The target was an RNA polymerase sigma-70 region 4 domain-containing protein from Bacteria candidate phyla.

Target sequence: MAKKWSEEDMGFLRNNFLYRSNGELAKHFGVTRKSIETKLRRMGLKRGDKLPRNRVETRKRLSAAQEQRLRKQAIKLLEAGLKSISIGKKKEAKWQLARVIREYPDIVDIASVAREYMQRLKTE

Starting antibody Fv, with each chain numbered sequentially: VH: QVQLVQSGGGVVQPGRSLKLSCLASGYTDSNDFENWVKQRPGRGLEWIGRIDDEEGETHYNQDFKDRFTISRDKSKNTLYLQMNSLRPEDTAVYYCARSSPLKAADWGQGTLVTVSS VL: DIQMTQSPSTLSASVGDRVTITCKASENVNVFVSWYQQKPGKAPKLLIYGAASLYTGVPSRFSGSGSGTDFTLTISSLQPDDFATYYCGQNSLDSITFGQGTKVEVK

Here is the predicted structure of the unmutated complex.
Amino acid sequence: MAKKWSEEDMGFLRNNFLYRSNGELAKHFGVTRKSIETKLRRMGLKRGDKLPRNRVETRKRLSAAQEQRLRKQAIKLLEAGLKSISIGKKKEAKWQLARVIREYPDIVDIASVAREYMQRLKTE
Amino acid sequence: QVQLVQSGGGVVQPGRSLKLSCLASGYTDSNDFENWVKQRPGRGLEWIGRIDDEEGETHYNQDFKDRFTISRDKSKNTLYLQMNSLRPEDTAVYYCARSSPLKAADWGQGTLVTVSS
Amino acid sequence: DIQMTQSPSTLSASVGDRVTITCKASENVNVFVSWYQQKPGKAPKLLIYGAASLYTGVPSRFSGSGSGTDFTLTISSLQPDDFATYYCGQNSLDSITFGQGTKVEVK
Repeated sequence: MAKKWSEEDMGFLRNNFLYRSNGELAKHFGVTRKSIETKLRRMGLKRGDKLPRNRVETRKRLSAAQEQRLRKQAIKLLEAGLKSISIGKKKEAKWQLARVIREYPDIVDIASVAREYMQRLKTE
Repeated sequence: QVQLVQSGGGVVQPGRSLKLSCLASGYTDSNDFENWVKQRPGRGLEWIGRIDDEEGETHYNQDFKDRFTISRDKSKNTLYLQMNSLRPEDTAVYYCARSSPLKAADWGQGTLVTVSS
Repeated sequence: DIQMTQSPSTLSASVGDRVTITCKASENVNVFVSWYQQKPGKAPKLLIYGAASLYTGVPSRFSGSGSGTDFTLTISSLQPDDFATYYCGQNSLDSITFGQGTKVEVK
């Protein structure tokens, strides 16, 4: 039976398709790799040659121990940025989020969150 | 390390007021929020609200906003919860907790409040 | 208002079992989910934050996963010290929302 894609499923794809391979996404949803390719295409989600391949390859090279150490550091900086947002300090928030993106590119899910909040700050 | 020591609980009659205290000692991070959490006997955790450690901005769960007030005395490193017009369903253990945006790592020991006639 | 729904409410298990507890958010909360352990008469203790990051001093048999709306706490091999109630919690910039709890008890 074909997978029915919920709004939550599509949200997961939007947040993760740049940072997880189609094989990883397929495992997550219990579908084929081609199903993911088709779904991403229908949603208009494109990786491009400039960005997603290098990040996926870089992430695959981290050891589990290295990832945990870097993840803790990235989260601490992200928390500082989120706190700055909550108290109205936009300049500090932008600086802290930019540092997460630049200094922790291999902590893919945390860097993705930092980019999302940076974009929100630009539109506000 | 921060330690949170709570006081101010007890037995009170419905309609009365009570002020809970939470004393912080040790290291605190200026990025923290200071929170109050309610737990009725045999029930889950319910967030009441918080105050920002640096700027003092408060946020409340709407269920508590009209009767409960969070405040802080920086000179005493003490967080307060003012509870007014108490009802029997306010009978609970009340925790203070310090949190960052992603985690609440430091909790007080809890203060029992009993509201009964 | 974000709702966090835990399942199961109660779980009976034996020492050595693999235990899995799930938490579902009513909307996308990215990775902003934490897991807490609470024993009777004690304050909650943080186990996992940022969906998957193990808090300092927490045994490695605890792990977390998930992103978006679906989150899981796993205890790989249950120990006697792990019989307790577990809560997920969602943090946003202006609020915290807890799941209703999962009691893990002796089978």

All the structures and binding changes here were predicted by computation, and none was observed in an experiment.

With heavy-chain S100Y, predicted affinity for the target fell below that of the starting design. Ser100, in CDR-H3, had rested against the target's Glu79 and hydrogen-bonded to it, whereas the mutant could not be placed on the target with confidence. Tyrosine also has a hydroxyl, but carries it at the far end of a large ring, which probably could not fit where serine did.

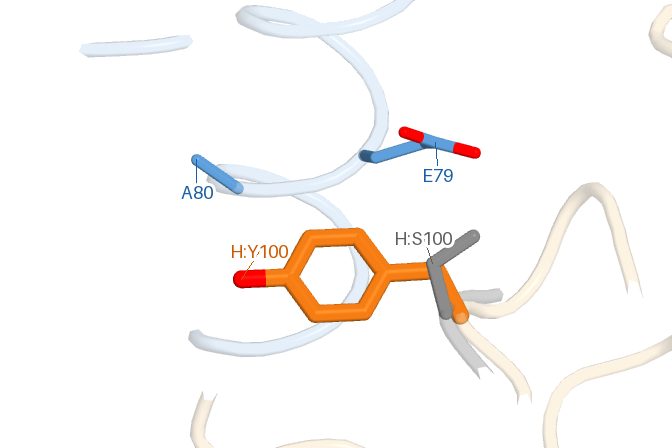
Heavy-chain S100Y near the target's Glu79 and Ala80, with the old side chain in gray, the new one in orange and target residues in blue, as in all the close-ups. Here and below, any dashes link polar atoms that lie close in one sampled model; the text counts only contacts that most of the models share.

Modelling placed heavy-chain P101S below the running best, still the starting design. Pro101 of CDR-H3 had nestled against the target's Glu79, Leu82 and Lys83, and with serine no reliable binding arrangement emerged. Proline offers a compact nonpolar surface and restricts the backbone, so the mutation plausibly cost both packing and loop shape.

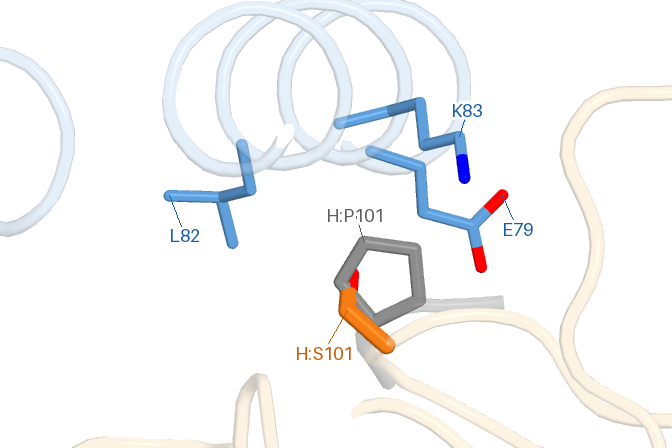
Heavy-chain P101S with the target's Glu79, Leu82 and Lys83.

The heavy-chain D32E mutant brought no real gain or loss in predicted binding and was not kept. This CDR-H1 position made a backbone hydrogen bond to the target's Lys83 with either residue, as one might expect when a side chain merely lengthens and keeps its charge. A new backbone hydrogen bond between light-chain Ala52 and the target's Gln68 came with no clear benefit.

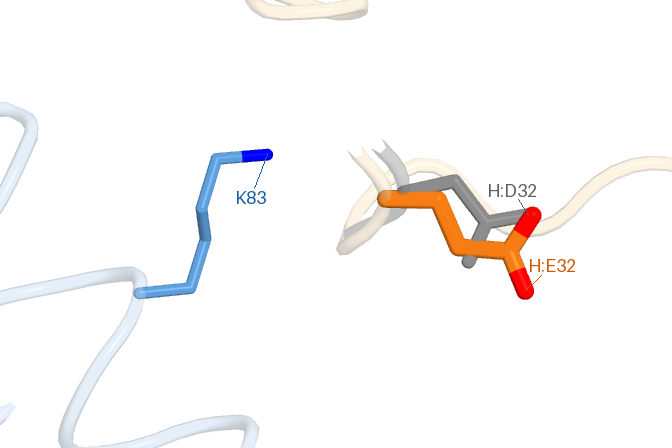
Heavy-chain D32E beside the target's Lys83.

The computed affinity of heavy-chain P101D trailed that of the running best by a wide margin. Proline's contacts with the target's Glu79, Leu82 and Lys83 again gave way to an uncertain complex. Besides removing the ring, aspartate would have put a negative charge near Glu79 and the nonpolar Leu82, which may be why it fared worse than serine.

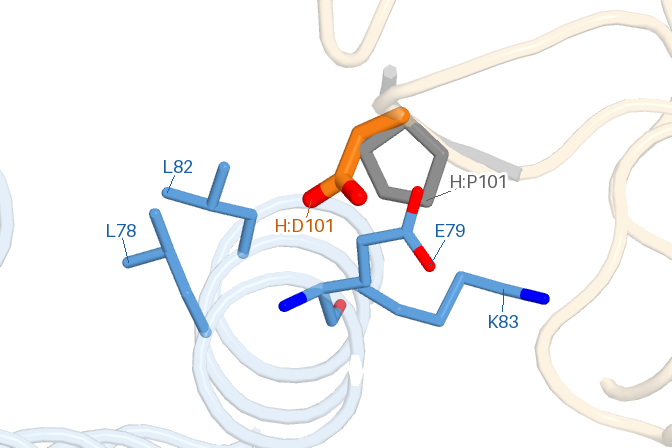
Heavy-chain P101D overlaid on the earlier complex, with the target's Leu78, Glu79, Leu82 and Lys83.

Heavy-chain S30W + light-chain Y49L weakened predicted binding. Ser30 in CDR-H1 had only grazed the target's Lys83, while the framework residue Tyr49 had lain against the target's Ile75. The mutant gave no trustworthy structure of the complex. Tryptophan's bulk or the loss of tyrosine's flat face could have been responsible, but neither mutation was tried alone.

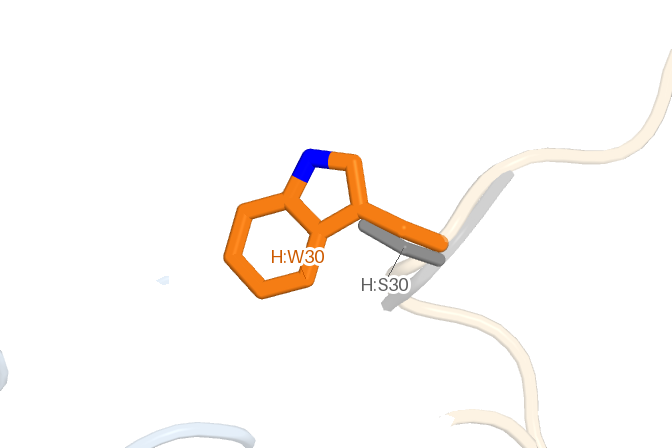
Heavy-chain S30W overlaid on the earlier complex, with no target residue near enough to draw.

With light-chain N30G, affinity was expected to decrease. Asn30 in CDR-L1 had leaned on the target's Val113, and the glycine mutant's position on the target was left uncertain. Glycine has no side chain to cover a valine and also loosens the backbone, and either effect could have mattered.

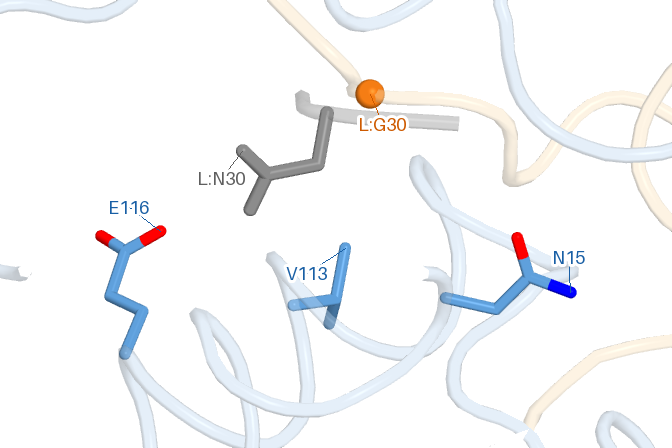
Light-chain N30G with the target's Asn15, Val113 and Glu116.

The calculation put light-chain N30R above the running best, and it was carried forward. Arg30 kept the contact with the target's Val113 and added a salt bridge to Glu116, while neighboring light-chain Val31 settled against the target's Asp109. Arginine suits such a spot because its hydrocarbon stem can cover a nonpolar residue while its tip reaches an acid. That apparently outweighed having the target's positively charged Arg120 close by.

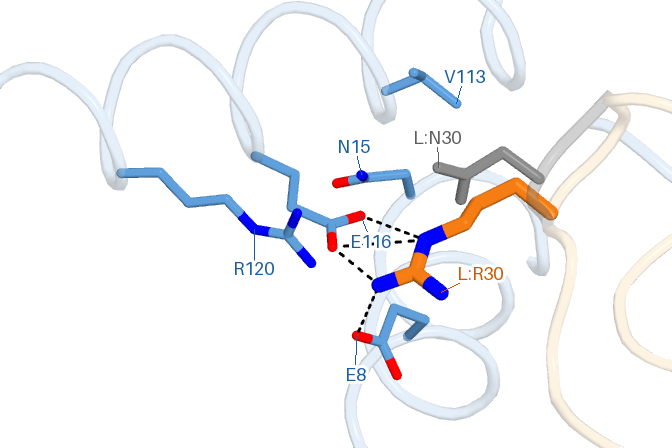
Light-chain N30R among the target's Glu8, Asn15, Val113, Glu116 and Arg120.

The heavy-chain E57H mutant was a keeper, predicted to bind better, and became the running best. Glu57 in CDR-H2 had hardly reached the target's Ser86, and His57 made no consistent contact at all. Elsewhere, heavy-chain Asp32 exchanged its backbone hydrogen bond to the target's Lys83 for packing and a salt bridge, and light-chain Ser67 met the target's Tyr19. Any benefit seemed indirect, since the contacts at position 57 did not explain it.

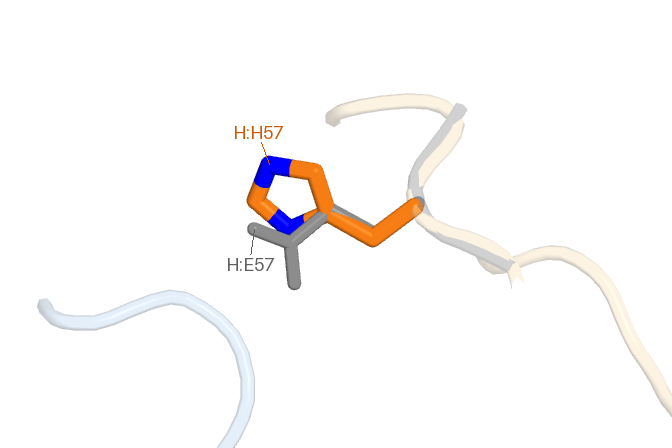
Heavy-chain E57H, with no target residue close enough to be shown.

The modelled affinity of light-chain L54I roughly equalled that of the running best, so leucine stayed. Leu54 in CDR-L2 had made a backbone hydrogen bond to the target's Gln68. Isoleucine retained it, added another to the target's Lys72 and rested against Gln68. Those extra contacts did not translate into a better result for this swap between similar nonpolar residues.

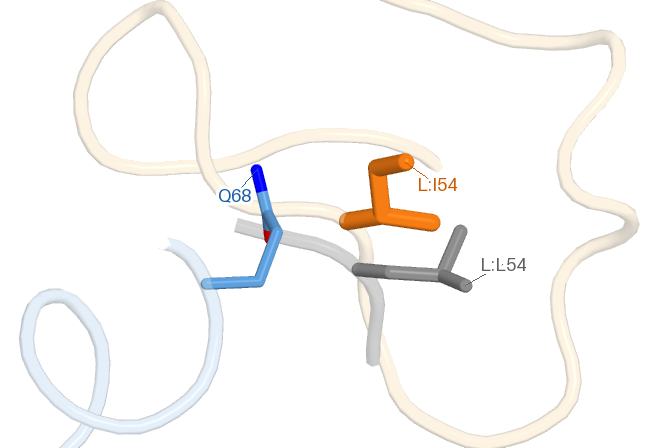
Light-chain L54I next to the target's Gln68.

Heavy-chain D52Y + L102M improved predicted binding, and both mutations joined the running best. In CDR-H2, Asp52 had by then only brushed the target's Ile87, whereas Tyr52 lay against Ser86. In CDR-H3, Met102 preserved leucine's packing and backbone hydrogen bond with the target's Glu79 and also reached Ile75, a natural partner for a long, flexible, nonpolar side chain.

The gain came even though heavy-chain Asp32 lost its packing and salt bridge with the target's Lys83, and heavy-chain Glu54 lost its salt bridge with Lys89. Better packing may have more than compensated, but the credit could not be divided between the two mutations.

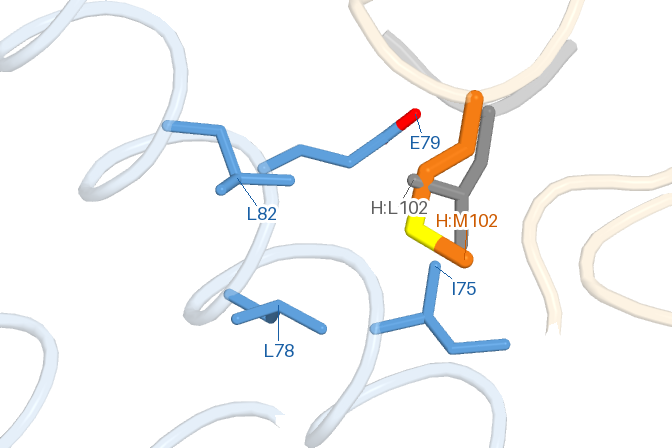
Heavy-chain L102M with the target's Ile75, Leu78, Glu79 and Leu82.

With heavy-chain H57V + light-chain V31F, predicted affinity went down, and the pair was discarded. Val57 touched the target's Ile87, where histidine had had no lasting partner. In CDR-L1, Phe31 traded valine's contact with the target's Asp109 for Leu78, Ile110 and Val113. Heavy-chain Phe33 and Tyr52 also reached Ile87, and Tyr52 met Lys83. All this looked like good packing, so the contacts offered no explanation for the decline.

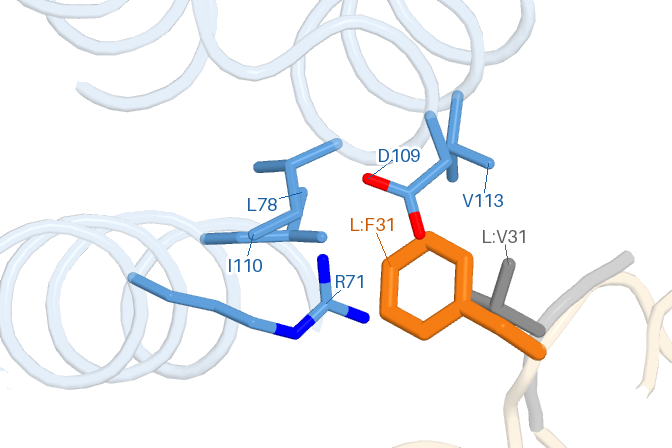
Light-chain V31F with the target's Arg71, Leu78, Asp109, Ile110 and Val113.

Modelling left heavy-chain S100T about level with the running best, and serine was retained. Thr100 kept the hydrogen bond to the target's Glu79 and added some packing against it. Taken with the tyrosine result, this suggested that the position accepts a small residue with a hydroxyl near the backbone, with room for a methyl group but probably not a ring.

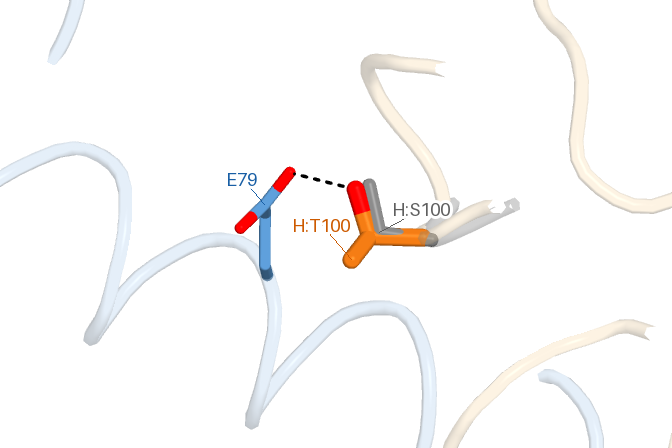
Heavy-chain S100T beside the target's Glu79.

The light-chain V29I mutant was neither a gain nor a loss by prediction, and was set aside. Neither residue at this CDR-L1 position stayed in touch with the target, which likely explained the indifference. Light-chain Arg30 did pick up packing on the target's Glu116, and light-chain Leu54 a backbone hydrogen bond to Gln68, without shifting the outcome.

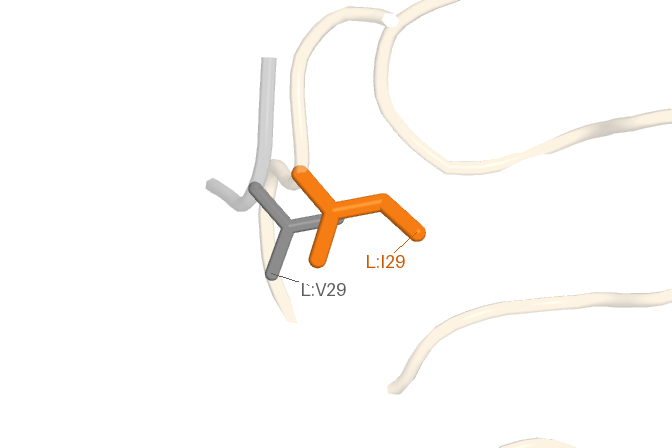
Light-chain V29I, with no target residue within drawing distance.

The predicted affinity of heavy-chain H57V on its own fell short of the running best. Valine again reached the target's Ile87, which histidine had not. Heavy-chain Tyr52 also met Ile87, heavy-chain Glu55 formed a salt bridge with the target's Lys89, and light-chain Arg30 leaned on Glu116. These additions did not account for the loss. The result did show that H57V could have been enough to drag down the earlier double mutant, leaving the effect of light-chain V31F unresolved.

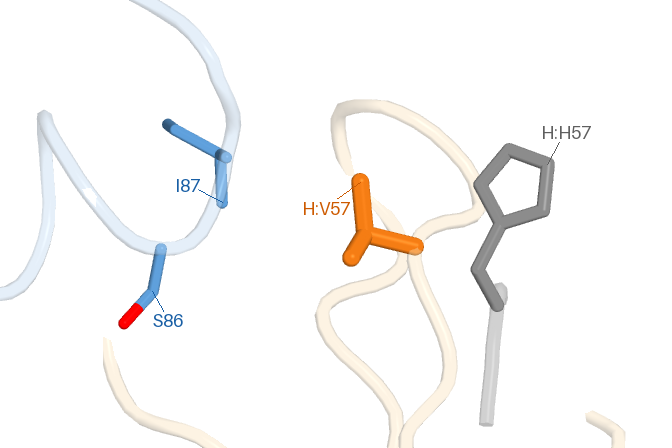
Heavy-chain H57V near the target's Ser86 and Ile87.

Heavy-chain Y52M + light-chain G50I sharply weakened computed binding. Met52 only skimmed the target's Lys83, Ser86 and Ile87, where tyrosine had sat against Ser86. In CDR-L2, Ile50 lost glycine's backbone hydrogen bond to the target's Arg71 and scarcely reached Ile110.

The disturbance spread further. Heavy-chain Pro101 lost its packing on the target's Glu79, Met102 lost its backbone hydrogen bond to the same residue, and light-chain Arg30 came off Val113. Heavy-chain Ser100 and Met102 gained packing on Glu79 and Leu78, respectively. A branched side chain in place of glycine may have pushed the partners out of register, although the loss of Tyr52 could also have contributed.

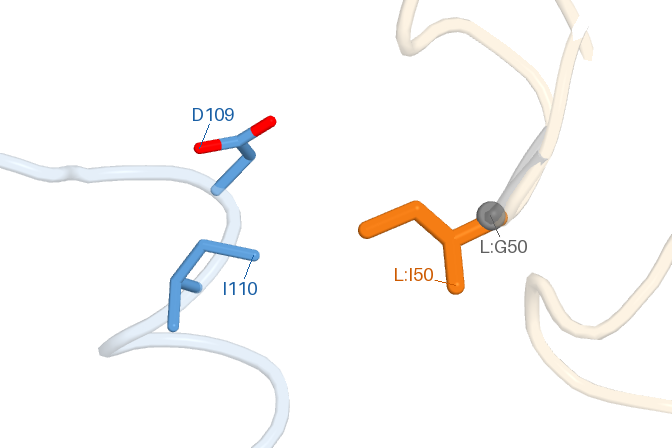
Light-chain G50I with the target's Asp109 and Ile110.

With heavy-chain P101Y, affinity was expected to drop steeply. Tyr101 still touched the target's Leu82 and Lys83 and hydrogen-bonded to Ser86, but gave up proline's contact with Glu79. Light-chain Leu93 in CDR-L3 lost the target's Leu82 and Ile85, and light-chain Arg30 lost Val113. Heavy-chain Met102 gained packing on Leu78, as did Arg30 on Glu116. The larger ring seemed to displace the light chain. Since small, acidic and aromatic replacements all did worse, proline's particular shape was probably what mattered.

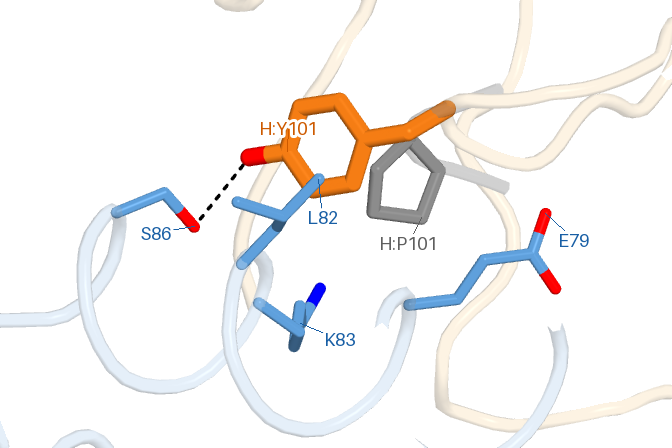
Heavy-chain P101Y with the target's Glu79, Leu82, Lys83 and Ser86.

The best design overall carried light-chain N30R and heavy-chain E57H + D52Y + L102M. It was predicted to bind far better than the starting design, with a confidently modelled interface.

Final sequence: VH: QVQLVQSGGGVVQPGRSLKLSCLASGYTDSNDFENWVKQRPGRGLEWIGRIYDEEGHTHYNQDFKDRFTISRDKSKNTLYLQMNSLRPEDTAVYYCARSSPMKAADWGQGTLVTVSS VL: DIQMTQSPSTLSASVGDRVTITCKASENVRVFVSWYQQKPGKAPKLLIYGAASLYTGVPSRFSGSGSGTDFTLTISSLQPDDFATYYCGQNSLDSITFGQGTKVEVK

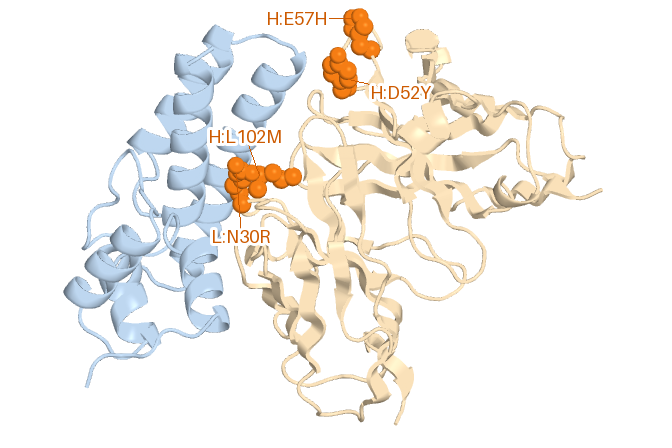
The whole final complex, with the target in pale blue, the binder in pale orange and the side chains that differ from the start as orange spheres.

The predictions favored a binder whose CDR-H3 fitted closely around the target's Glu79. On the heavy chain, that meant serine or threonine at 100 for a hydrogen bond, proline at 101 against Glu79, Leu82 and Lys83, and Lys103 for a salt bridge. Met102 reaching Ile75 and Tyr52 resting on Ser86 were favored as a pair, while Asn31 and Phe33 held the target's Lys83. Histidine was preferred at 57, for reasons the contacts did not reveal.

On the light chain, the predictions favored a long, positive side chain at 30 to span the target's Val113 and Glu116. The best design also kept aromatic and nonpolar cover, with Phe32 on Leu82, Val113 and Tyr117, Leu93 on Leu82 and Ile85, and Tyr49 on Ile75. Light-chain Gly50 and Ser53 hydrogen-bonded to the target's Arg71.

The predictions argued against replacing heavy-chain Pro101, putting a large ring at heavy-chain 100 or valine at 57, and stripping the side chain from light-chain 30. Changing light-chain Tyr49 or Gly50 looked risky too, though each was altered only alongside another mutation. Conservative swaps at heavy-chain 32 and light-chain 29 and 54 made little difference, and extra contacts alone were no guarantee of better predicted binding.